Client: Our nanobody covers a mostly helical surface of small ribosomal subunit protein bS6 from Trichormus variabilis.

The target is: MSTVYETLYILRPDLTDEQVELAIAKYQNLLQEQGATDIEVQNRGKRRLAYEIKKQRDGFYVQFNYNAPGKAIAILERAMRLSEEVIRYLTVKQEVTKEKEDKVAVTA

The starting binder is: QLQLVESGGGLVQAGGSLRLSCTASGSVYMAGWFRQGPGKEREFVALIGWSNGNAYYADSVKGRFTISRDNAKNTLYLQMNSLKSEDTAVYYCAALEGVFDLDPVWGKGTRVTVSS

In silico complex, binder last:
């Protein structure tokens, strides 16, 4: 059974742009290997940090939105936890899928 | 000691097609193409997972470029169709040897010039 997820992760700020693209593709490929579909990628970039949070580390912010079986999340997060380039990650399960075909719309 | 050798660059007219090749001398986990246009920084073009063939493209080339690989020949390809002057660049092959690598091996590059 597949569920909609959002994963936001932060890559070390010292990566080159090429390394960032390789990382994005690598984790996207890992999700696809585990049955994820409809993967939408947002590379939010670097430098959009607010100055008032300078005590936080800068980094490249990347967001994935996707549909996947639950095991895919565990595999993705383990890979990120073991990596040297991902400094933070968070996955949120999307409880409501409002765009799921409007089957609740009653028409007669 | 993975080595990458590109070939296939050249001069082509706008609207035309060109196929790039990149032969790898060793194990590849993920590979792809980056390009650097005149006066620009190197940018992502396409990447492919070596074992599964899943492809990932920059928005600027989707629908026009196709990345592929031939595991038996250990060779990566980029089919470039509907070429535009904006596609003029040195195209670099890049590869990761393993799943935990993020420091790619680079080829020397092959020049593509798209004339009007």

Consultant: Every structure and binding outcome here is a prediction, with no measurement behind it. Each round modifies the parent sequence, meaning the best design so far.

Client: Binder framework residue L47 rests on target L22 and A25, while F100 in CDR3 grazes target K26, A79 and L82. Does L47Y+F100Y tighten or loosen binding?

Consultant: It loosens it, by prediction. Y47 keeps only target A25, and Y100 meets target L82. Lost hydrophobic packing against target L22 may matter, but either replacement could be responsible.

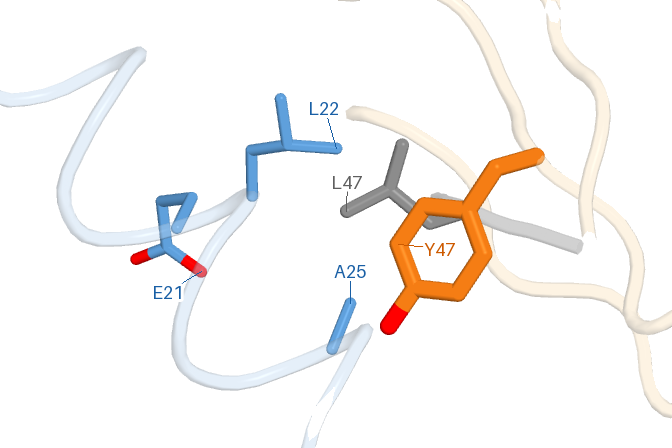
L47Y beside target E21, L22 and A25, with the old side chain gray, the new one orange and target residues blue. Each close-up shows one of several predicted models, with close polar atoms joined by dashes; the text counts only contacts that most of the models share.

Client: Binder Y29 in CDR1 leans on target K26, and G49 in CDR2 skims target N29. Does Y29R+G49P damage binding?

Consultant: It does; predicted binding suffers. R29 forms a salt bridge with target E33 and P49 presses on target N29, but binder positions 29 and 30 lose target K26. An exposed charge pair may not repay that loss, or proline may strain the loop.

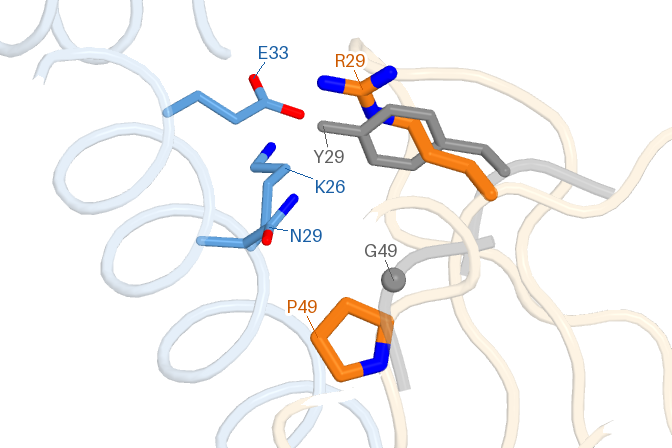
Y29R+G49P with target K26, N29 and E33.

Client: Binder S51 in CDR2 just reaches target E33. Suppose I claim S51K binds better. Do you agree?

Consultant: I agree, it is predicted to, and it becomes the parent sequence. K51 still only brushes target E33, so attraction between opposite charges is a likelier reason than packing.

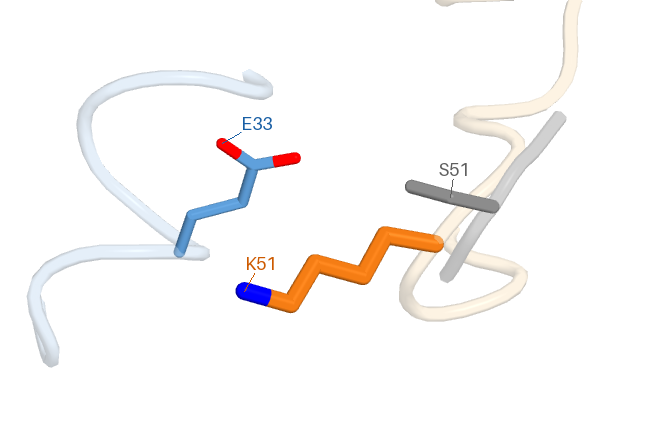
S51K with target E33.

Client: Binder L96 in CDR3 lies against target L22 and K26. Is binding tighter or looser with L96D?

Consultant: Far looser, in the model. D96 loses target L22 and hardly reaches K26. Burying a carboxylate probably costs more than the nearby lysine can offset.

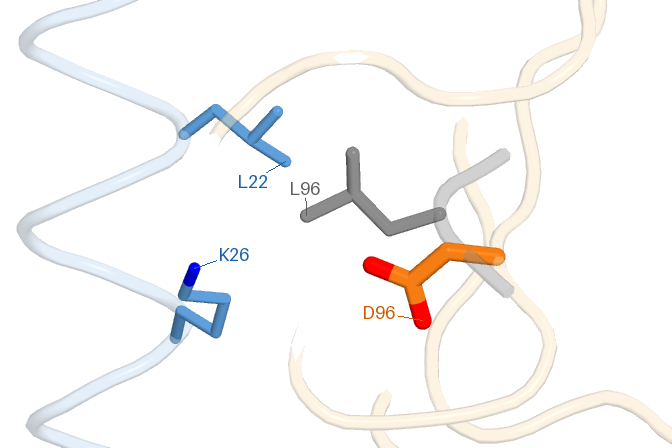
L96D with target L22 and K26.

Client: Binder L47 touches target L22 and A25; L102 in CDR3 covers target L15, Q19, L22, A23 and E85. Assess whether L47F+L102I hurts.

Consultant: It doesn't; predicted binding is stable, and the parent sequence stays. F47 adds target E21, while I102 gives up target L15 and L22. The effects may cancel.

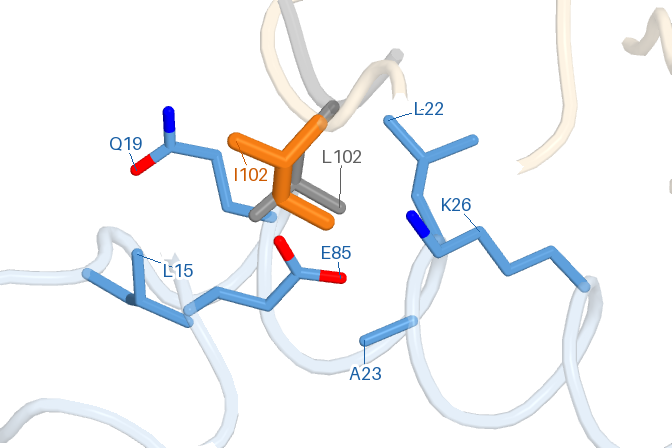
L102I with target L15, Q19, L22, A23, K26 and E85.

Client: Binder Y29 touches target K26 and hydrogen-bonds to N29; binder N54 in CDR2 hydrogen-bonds to target Q32. Y29W+N54A binds better: agree or disagree?

Consultant: Disagree; it is predicted to be about equal and isn't kept. W29 spans target K26, N29, L30 and E33, hydrogen-bonding to the last. A54 loses the bond to target Q32, perhaps offsetting the larger ring's contacts.

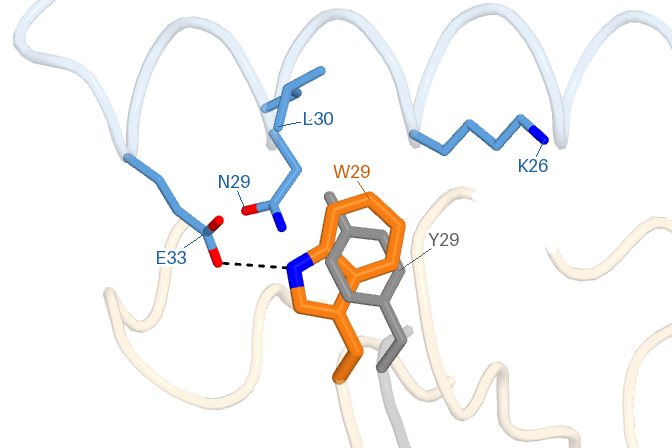
Y29W with target K26, N29, L30 and E33.

Client: Binder Y29 still meets target K26 and N29, and N52 in CDR2 grazes target Q32 and E33. Does Y29W+N52G tighten or loosen binding?

Consultant: Neither, by prediction, so it isn't adopted. W29 makes the same broad contacts, and G52 has no lasting partner. Extra contact at this edge may be worth little, though tryptophan isn't assessed alone.

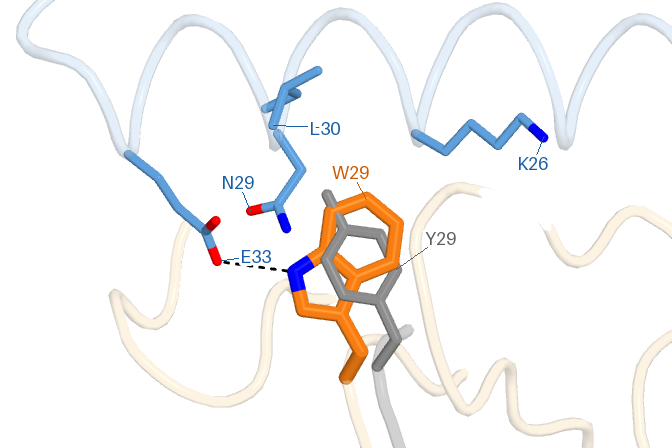
Y29W beside target K26, N29, L30 and E33.

Client: Binder M30 in CDR1 sits against target A25, K26 and N29, and binder G49 skims that same N29. Is M30Y+G49T damaging?

Consultant: It is; predicted binding suffers badly. No reliable bound arrangement emerges, so contacts can't explain it. Crowding by the larger side chains is plausible.

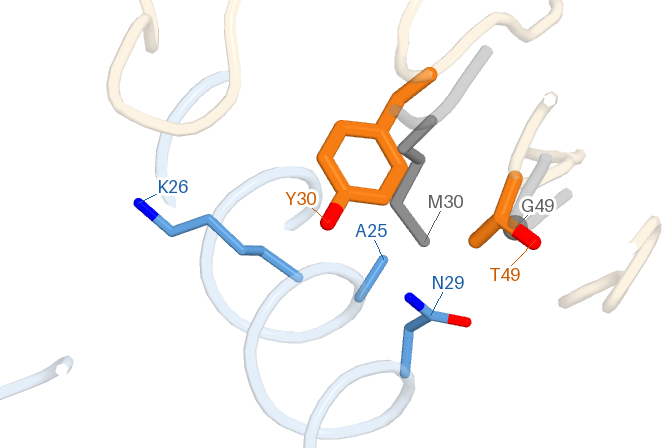
M30Y+G49T with target A25, K26 and N29.

Client: Take binder M30 alone, over target A25, K26 and N29. Would you agree that M30D beats the parent sequence?

Consultant: No; it is predicted to bind far worse, and its placement is uncertain. I infer that this site needs a hydrophobic side chain and cannot accommodate a short, charged one.

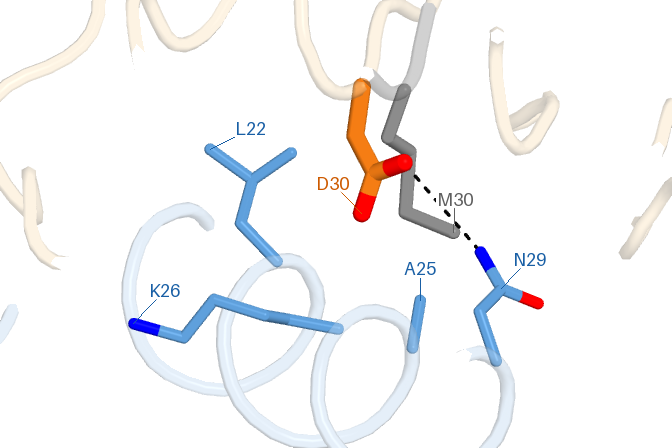
M30D with target L22, A25, K26 and N29.

Client: Binder L47 meets target L22 and A25, and N54 bonds to target Q32. Binder Y56, just past CDR2, covers target A25, Q28, N29 and Q32, hydrogen-bonding to Q32 and the N29 backbone. Is L47I+N54E+Y56H tighter or looser?

Consultant: Much looser, as modelled. I47 keeps only target A25, E54 touches target Q32 without a hydrogen bond, and H56 touches and bonds to target Q28 alone. Losing tyrosine's reach along the helix probably hurts, though the replacements can't be separated.

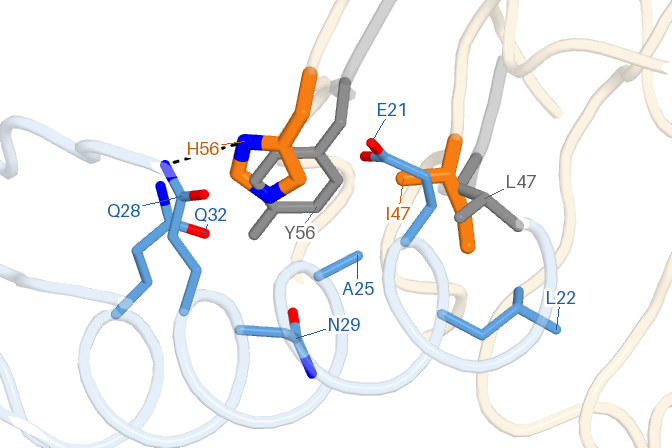
L47I+Y56H with target E21, L22, A25, Q28, N29 and Q32.

Client: Binder M30 contacts target A25, K26 and N29; N54 bonds to target Q32; L102 covers target L15, Q19, L22, A23 and E85. Does M30L+N54M+L102V damage binding?

Consultant: It doesn't; predicted binding improves, and all three enter the parent sequence. Binder L30 fits against target L22, A25 and K26, M54 lies on target Q32, and V102 retains only target Q19 and E85. Leucine's fit at position 30 may outweigh valine's lost contacts, but no single replacement can take the credit.

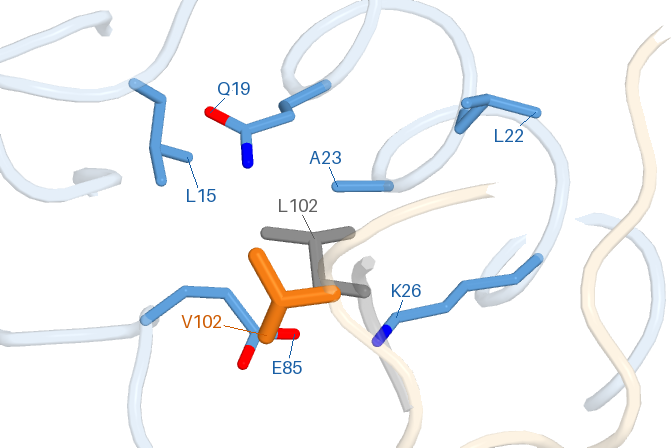
L102V with target L15, Q19, L22, A23, K26 and E85.

Client: Binder L47 touches target L22 and A25, M54 meets target Q32, and D103 in CDR3 hydrogen-bonds to target Q19. My claim is that L47Y+M54N+D103N binds better.

Consultant: I disagree; predicted binding is worse. N54 and N103 keep those partners, while Y47 trades target L22 for a hydrogen bond to target Q28. Both Y47 variants lose that hydrophobic contact, which makes tyrosine the suspect.

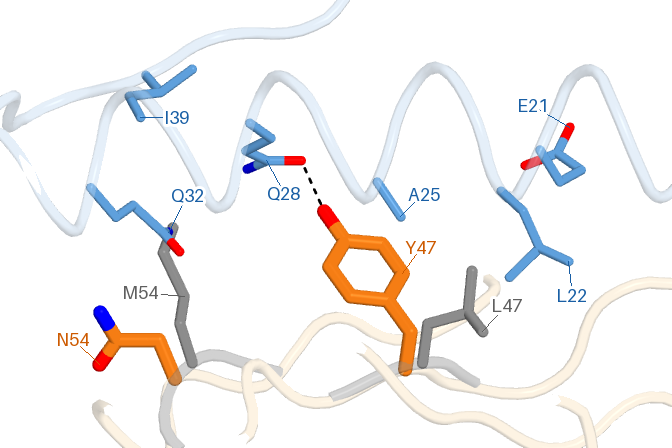
L47Y+M54N with target E21, L22, A25, Q28, Q32 and I39.

Client: Binder G49 brushes target N29, and V102 contacts target Q19 and E85. Does G49E+V102T strengthen or weaken binding?

Consultant: It weakens it greatly, by prediction, leaving no trustworthy pose. Glutamate may not fit in glycine's space, and threonine adds polarity at a packing site.

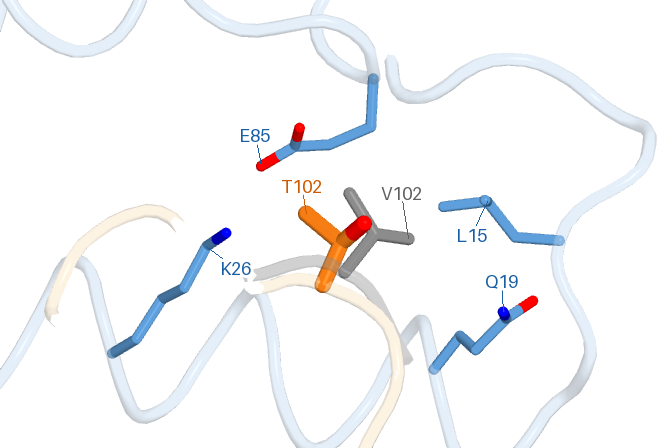
V102T, laid onto the earlier design's pose, with target L15, Q19, K26 and E85.

Client: With binder G49 still skimming target N29, does G49T alone do harm?

Consultant: It does; predicted binding falls sharply. T49 now presses against target N29, and may hold the helix away or distort the loop. This could account for much of the M30Y+G49T result, leaving M30Y's own effect unknown.

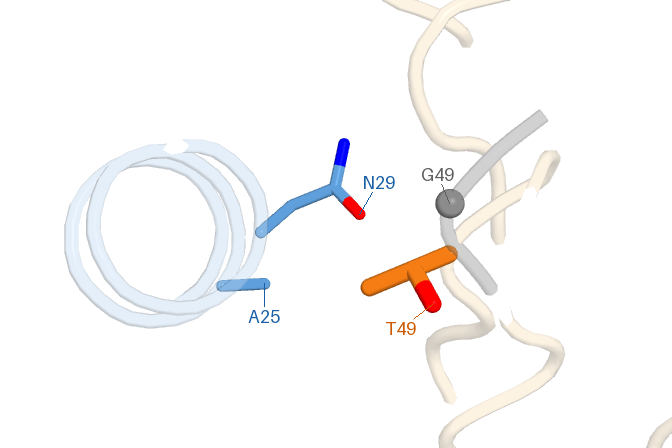
G49T with target A25 and N29.

Client: Binder M54 rests on target Q32. M54R is the better binder: agree or disagree?

Consultant: Disagree; it is computed to be about equal, so methionine stays. R54 also lies on target Q32, suggesting that either long side chain serves.

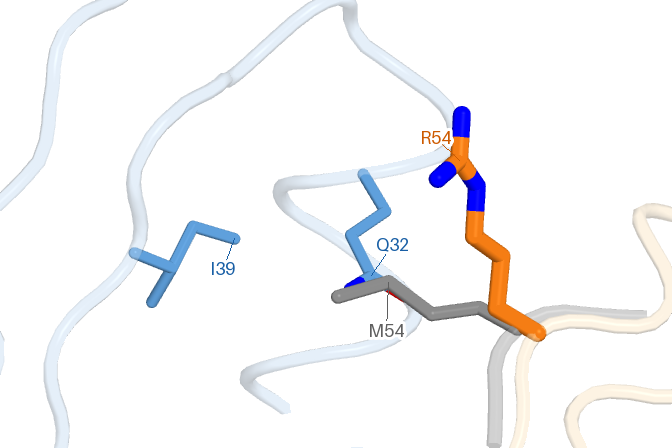
M54R with target Q32 and I39.

Client: In CDR3, binder G98 has no stable target partner, and V102 touches target Q19 and E85. Does G98S+V102L tighten or loosen binding?

Consultant: It tightens it, by prediction, and both are kept. L102 regains target L15 and A23, and binder V99 settles against target K26 and L30. Leucine's reach probably helps. S98 has no stable partner either, but might shape the loop.

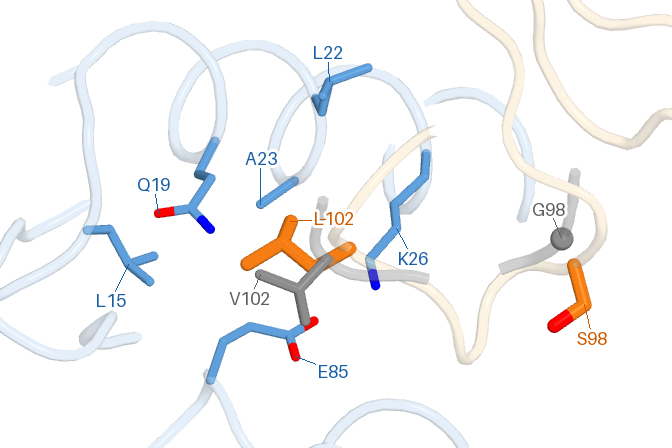
G98S+V102L with target L15, Q19, L22, A23, K26 and E85.

Client: Which design ranks highest overall?

Consultant: The one carrying M30L+S51K+N54M+G98S, with leucine again at 102. It is predicted to bind far better than the start, through a confidently modelled interface.

Its sequence is: QLQLVESGGGLVQAGGSLRLSCTASGSVYLAGWFRQGPGKEREFVALIGWKNGMAYYADSVKGRFTISRDNAKNTLYLQMNSLKSEDTAVYYCAALESVFDLDPVWGKGTRVTVSS

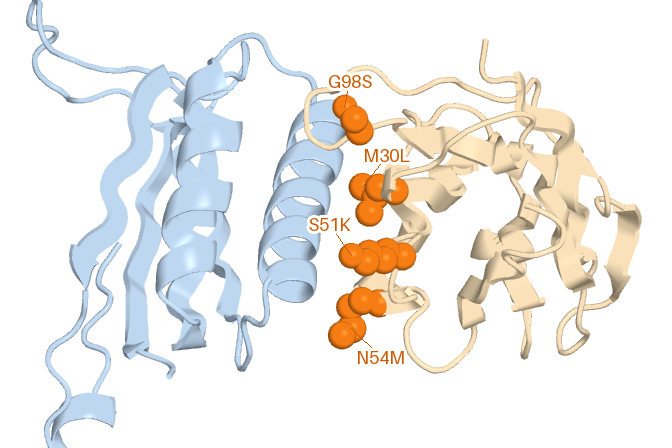
The final complex, with the target pale blue, the binder pale orange and side chains that differ from the start as orange spheres.

Client: What does this target want from a binder?

Consultant: The predictions favor hydrophobic cover over target L22, A25 and K26, supplied by leucines at binder 30, 47 and 96, with L102 reaching toward target L15 and A23. They favor glycine at binder 49, tyrosine at 56 along the helix, and lysine at 51 near target E33. Binder 54 accepts methionine or arginine, and 29 appears to accept tyrosine or tryptophan.

Polar contacts surround this core: binder R42 forms a salt bridge with target E18, D103 bonds to target Q19, and the CDR3 backbone bonds to target K26, though their individual worth is untested. The predictions argue against aspartate at binder 30 or 96, larger residues at 49 and, less certainly, tyrosine at 47.